User: How can a nanobody grip a surface where greasy side chains sit among charges and hydrogen-bonding groups? The target is ribosomal silencing factor RsfS.

Target: MNKQELSQKEEKMPQLQDLLAVAVEAMQDRKAVNIVSLDLSGVDEASTNIFLICHGTSSTHINGIAKNIEKALWEQLGERPNHTEGKQGGHWRLLDYFTLVIHVFNEEKRKFYNLEGLWSDADRKEYPTL

Starting nanobody: EVQLVESGGGVVQPGGSLRLSCAASGFTFSLIPMYWYRQAAGIERELIASIGSGGSASYVDSVKGRFTISRDNSENTMYLQMNSLRAEDTGLYYCATDLYSGGRMNTVWGQGTLVTVSS

Predicted complex (target, then binder):
């Protein structure tokens, strides 16, 4: 692989900004509720950079949000999750993209796990919805 | 450097029209949702319209049917066509987006363009 091909390959690798932009829009497209990011980059001992959190109103809605995120990240950026959880349950979906970990909860599980309270030192950002 | 630059504001009579533009640079415009906010004197900025990367638009009720948001991804530009303007539409209009920069998520704002609707 010559230097030009390696450079082009490296330039095509997605940045955290692009992962966030695509994931947030995929949540907005499916009317996800209360979209929030927790930026953990400044928190000691955090293993990932960003949690992106929302909730849905039914198991069908939660799964629809999660599937749309996976579809969008694959189609726009060529990214597949490193790990996923909760496909069978319908109450909580986890999509792990290394630097970005995405949680789609039902509201009850969101309150129970309370990631926003646990990581209160993280920089919290709310995203607009119409 | 990330920049959003609004233009197209001005003074117009009630019932008139204006078209605002937002020129964007320094990020991958085609992948990101974009927003218009407005701010009247003495109140907080309010989100009035949003547009997804593929052009899907949403509006608050007070502007529905009168305002049209659009984007041209090849020109890195977002637009707001404002028709049937009313006195209550007077204010500063900002384009905005959410970006990860400087090690954190930020809302990036333009400097705003002033729209004045008066007789």
């Amino acid at each position: 692989m010559n230097k030009q091909e390696l450079s082009q390959k490296e330039e095509k690798m997605p940045q955290l900004q692009d992962l966030l932009a695509v994931a947030v829009e995929a949540m907005q497209d499916r009317k996800a509720v209360n979209i929030v990011s927790l930026d953990l980059s400044g928190v000691d001992e955090a293993s990932t950079n960003i949690f992106l959190i929302c909730h849905g109103t039914s198991s069908t809605h939660i799964n629809g949000i999660a599937k749309n995120i996976e579809k969008a990240l694959w189609e726009q950026l060529g990214e597949r999750p490193n790990h996923t959880e909760g496909k069978q349950g319908g109450h909580w979906r986890l999509l792990d993209y290394f630097t970005l970990v995405i949680h789609v909860f039902n509201e009850e599980k969101r309150k129970f796990y309370n990631l926003e309270g646990l990581w209160s030192d993280a920089d919290r950002k709310e995203y607009p919805t119409l | 450097e990330v920049q959003l630059v609004e233009s197209g504001g001005g003074v117009v009579q009630p019932g008139g029209s204006l078209r605002l533009s937002c020129a964007a640079s320094g990020f991958t415009f085609s992948l990101i949702p974009m927003y218009w906010y407005r701010q009247a004197a003495g109140i907080e900025r309010e989100l009035i319209a949003s547009i997804g990367s593929g052009g899907s638009a949403s509006y608050v009720d007070s502007v529905k049917g009168r305002f049209t948001i659009s984007r041209d991804n090849s020109e890195n530009t977002m637009y707001l066509q404002m028709n049937s303007l009313r006195a209550e539409d007077t204010g500063l209009y900002y384009c905005a987006t959410d970006l990860y920069s400087g090690g954190r998520m930020n809302t990036v704002w333009g400097q705003g363009t002033l729209v004045t609707v008066s007789s």

Reply: It has to cover nonpolar patches while giving partners to the polar groups it shields from water. All structures and binding effects here are model predictions, not experimental findings. Numbering is sequential along each chain, with no antibody scheme, and each candidate is compared with the parent sequence, the best so far.

User: What does Y35E do to binding?

Reply: Negative, and strongly so in the prediction. In CDR1, Tyr35 hydrogen-bonds to target Gln28 and rests against Pro128. Glutamate yields no reliable pose, perhaps because a shorter, charged group cannot fill both roles.

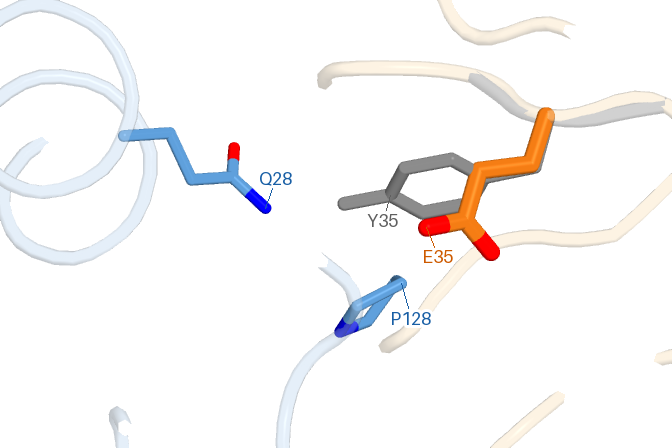
Y35E laid onto the parent's pose, with the old side chain gray, the new one orange and target Gln28 and Pro128 blue. Only one of the repeated predictions is pictured each time, with dashes for its possible hydrogen bonds; a bond that most other predictions lack is treated as absent in the text.

User: Is the I32Q candidate going to bind worse?

Reply: No, it is predicted to bind far better and becomes the parent sequence. CDR1's Ile32 sits against target Ala21, whereas glutamine only grazes Gln17 and Ala21. Polarity may suit this spot, but the contacts don't explain the gain.

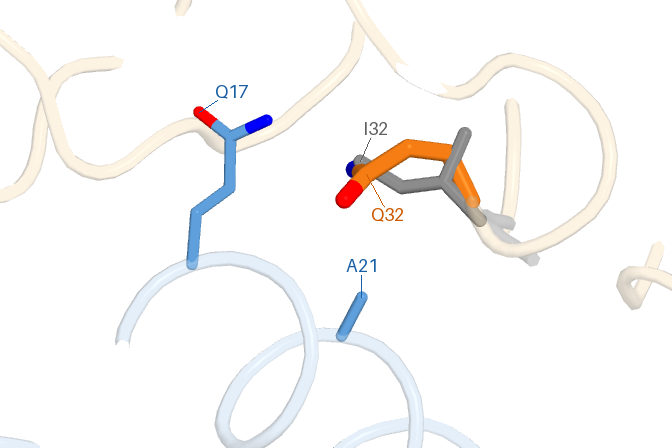
I32Q beside target Gln17 and Ala21.

User: Does F27T improve or worsen binding?

Reply: It worsens predicted binding greatly. CDR1's Phe27 only brushes target Gln17, yet threonine leaves the pose uncertain. The ring may support the loop's shape.

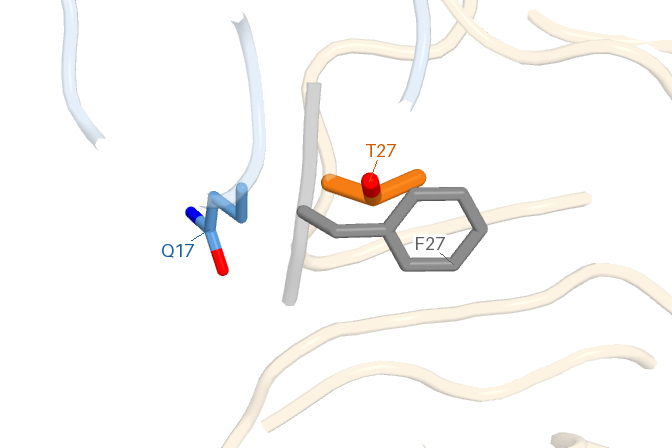
F27T near target Gln17.

User: What's the effect of N106G?

Reply: Neutral, as modelled, so Asn106 stays in CDR3. Both residues make only glancing contact with target Lys125, suggesting that the amide adds little.

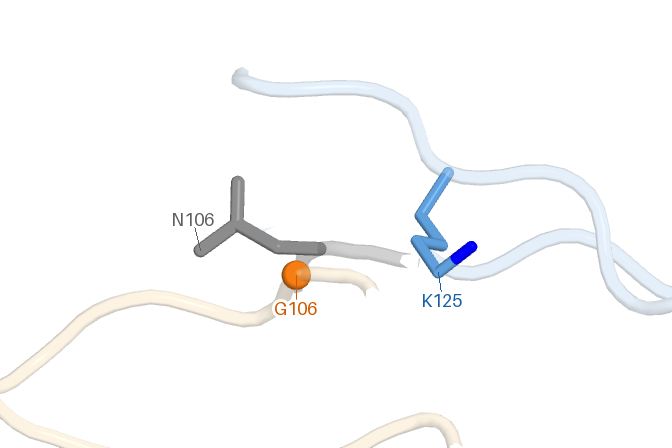
N106G near target Lys125.

User: Will Q32H bind worse?

Reply: No, better by prediction, and the swap carries forward. Histidine settles against target Ala21, which glutamine hardly reaches. Its ring may combine isoleucine's packing with glutamine's polarity.

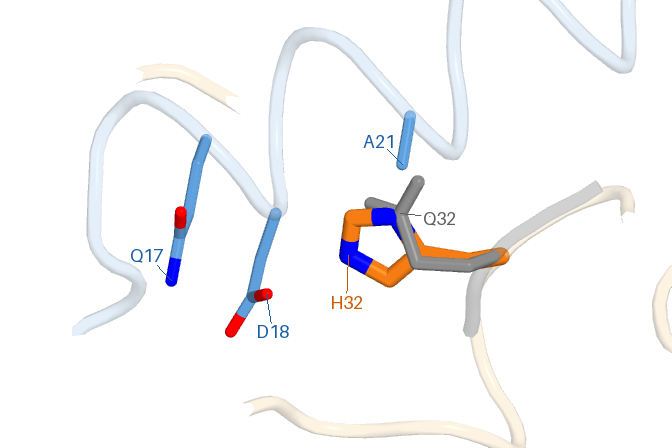
Q32H with target Gln17, Asp18 and Ala21.

User: Can you tell me whether N106E helps or hurts?

Reply: It hurts predicted binding badly. Glutamate, like asparagine, only skims target Lys125, so the contacts leave the loss unexplained. A nearby opposite charge does not guarantee a salt bridge.

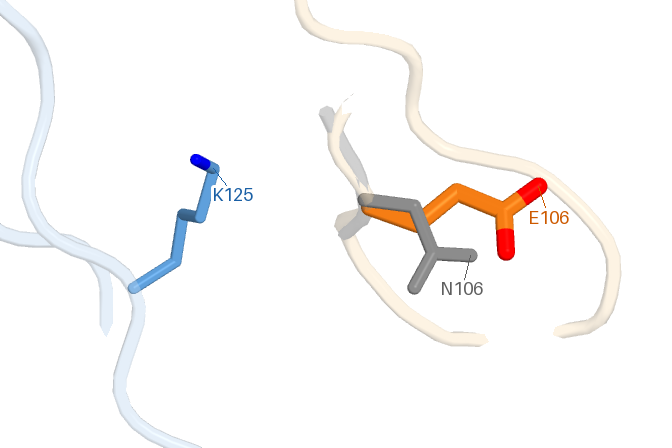
N106E near target Lys125.

User: What effect does M105N have?

Reply: Positive, the model says, making this the parent sequence. CDR3's Met105 lies against target Leu20, Lys125 and Tyr127; asparagine instead hydrogen-bonds to Ser37 and Tyr127. Those bonds seem to outweigh losing both the packing and a salt bridge between binder Arg104 and target Asp123.

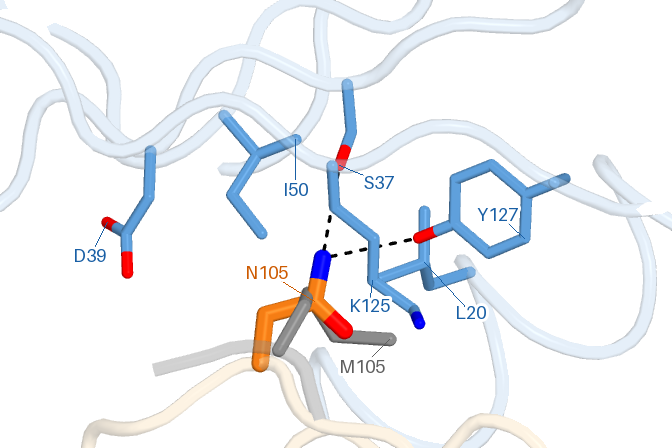
M105N among target Leu20, Ser37, Lys125 and Tyr127.

User: Is S58N going to weaken binding?

Reply: No, it is expected to bind about equally, so Ser58 remains in CDR2. Asparagine keeps serine's contact with target Leu130 and adds a hydrogen bond to Lys31, which may merely replace bonds to water.

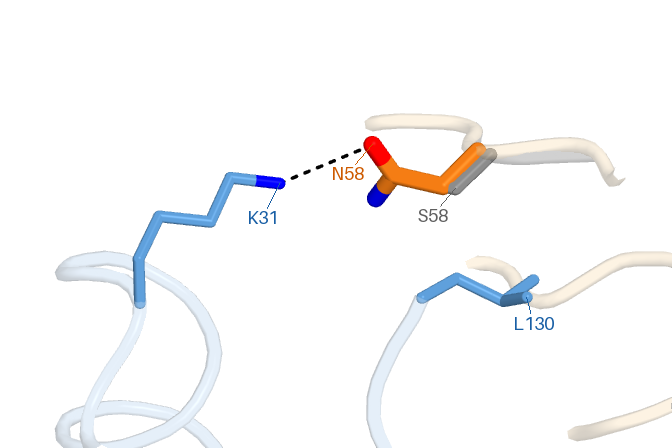
S58N with target Lys31 and Leu130.

User: Does Y100L improve binding or worsen it?

Reply: It worsens it in the model. CDR3's Tyr100 nestles against target Leu16 and Ile50, hydrogen-bonds to Ser41 and has a backbone hydrogen bond with Gln17. Leucine keeps all but the Ser41 bond and adds packing against Gln17 and Leu20, while binder His32 also meets Gln17. The extra contact apparently cannot replace the ring and its hydroxyl.

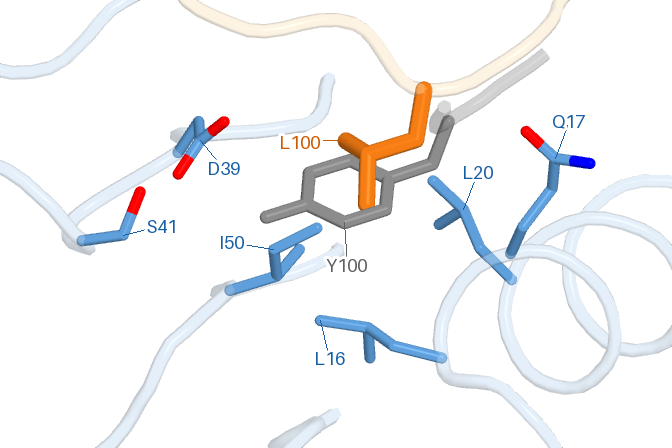
Y100L among target Leu16, Gln17, Leu20, Ser41 and Ile50.

User: And the effect of D98I?

Reply: Negative, with a large computed loss. CDR3's Asp98 lies against target Lys125 and Tyr127, forming a salt bridge with the lysine. Isoleucine touches both plus Pro128, and binder His32 gains contact with target Gln17, but the bridge disappears. Covering the lysine without balancing its charge is probably costly.

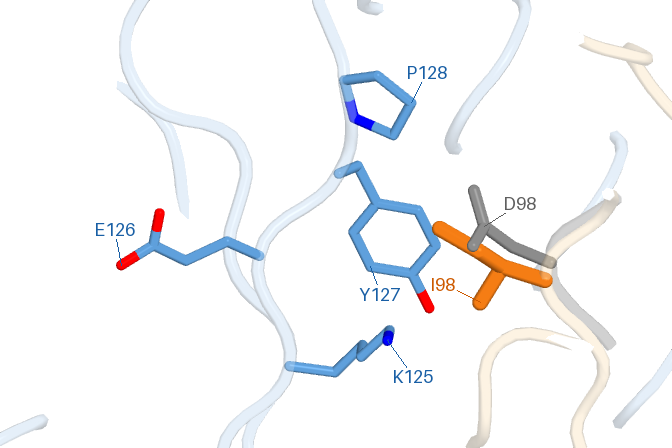
D98I with target Lys125, Glu126, Tyr127 and Pro128.

User: On the current parent sequence, will N106G bind worse?

Reply: No, predicted binding is again about equal, and asparagine stays. Either residue still only brushes target Lys125, even with the neighbouring position changed.

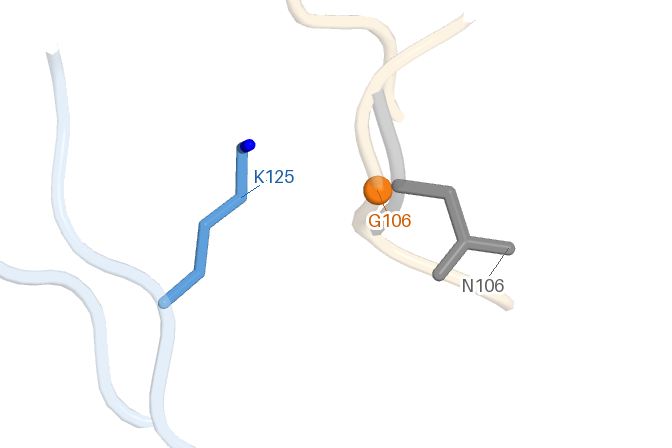
N106G beside target Lys125.

User: Does Y35F strengthen or weaken binding?

Reply: It weakens modelled binding sharply, leaving no dependable pose. Phenylalanine retains the ring that meets target Pro128 in the parent but lacks the hydroxyl that bonds to Gln28. Together with Y35E, this suggests the position needs a hydroxyl held at the ring's reach.

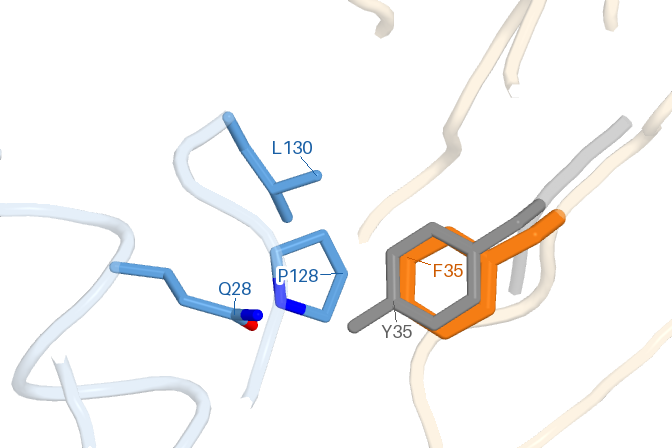
Y35F with target Gln28, Pro128 and Leu130.

User: What's the effect of Y100S?

Reply: Strongly negative, as predicted. Serine gives up tyrosine's packing and hydrogen bonds, scarcely reaching target Gln17, Leu20, Asp39 and Ile50. Binder Asn105 also trades its bond to target Tyr127 for one to the Asp123 backbone. Since leucine costs less, bulk probably matters here.

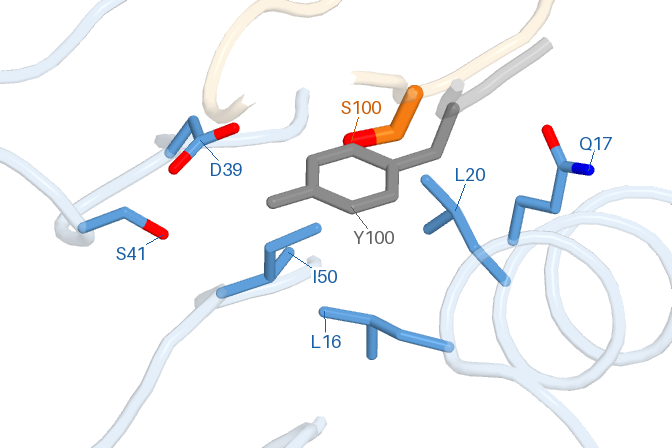
Y100S among target Leu16, Gln17, Leu20, Asp39, Ser41 and Ile50.

User: Is the S53H candidate going to bind worse?

Reply: No, about equally in the model, so CDR2 keeps Ser53. Both residues make backbone and side-chain hydrogen bonds with target Glu25. Histidine also bonds to Gln76 and leans on both target residues, with no evident benefit.

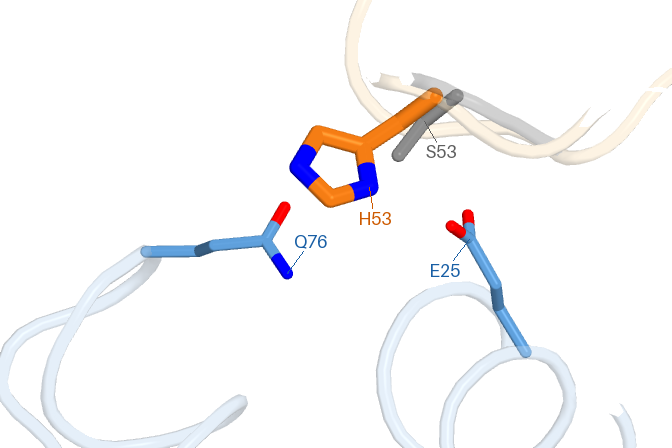
S53H with target Glu25 and Gln76.

User: Does S58H improve or worsen binding?

Reply: Neither; the prediction looks neutral, and serine stays. Histidine rests against target Leu130 as serine and asparagine do, suggesting a tolerant position.

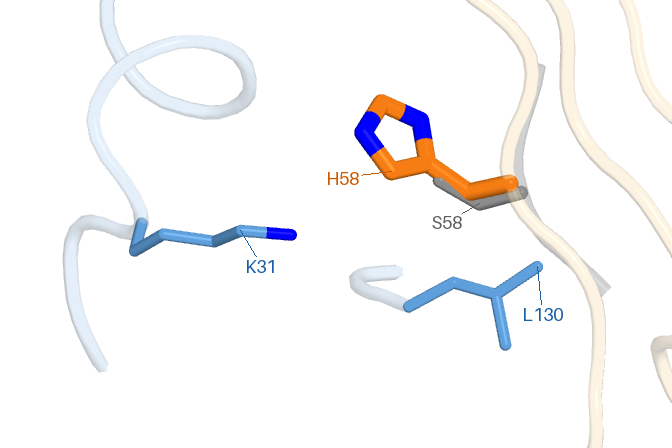
S58H near target Lys31 and Leu130.

User: Which candidate is best overall?

Reply: The one carrying I32H/M105N relative to the start. It is predicted to bind far better than the starting nanobody, with a confidently modelled interface.

Its sequence: EVQLVESGGGVVQPGGSLRLSCAASGFTFSLHPMYWYRQAAGIERELIASIGSGGSASYVDSVKGRFTISRDNSENTMYLQMNSLRAEDTGLYYCATDLYSGGRNNTVWGQGTLVTVSS

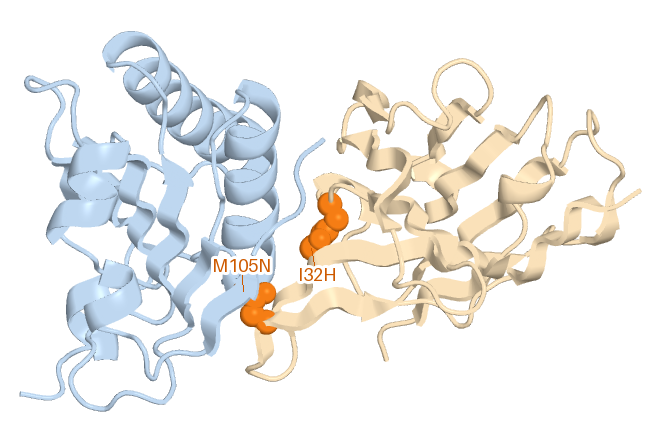
The whole complex, with the target pale blue, the binder pale orange and the I32H/M105N side chains as orange spheres.

User: So what does this target want from a binder?

Reply: The predictions favor three binder anchors: Tyr35 to span target Gln28 and Pro128, Asp98 to pair with target Lys125, and Tyr100 to cover target Leu16 and Ile50 while bonding to Ser41. They also favor histidine's polar ring at binder position 32, against target Ala21, and a short amide at 105, bonding to target Ser37 and Tyr127. Binder Phe27 is worth keeping despite its faint contact, while positions 53 and 58 accept the polar swaps tried.

They disfavor glutamate at binder position 106, stripping either anchor tyrosine of its ring or hydroxyl, and trading an anchor's hydrogen bond or salt bridge for more nonpolar contact.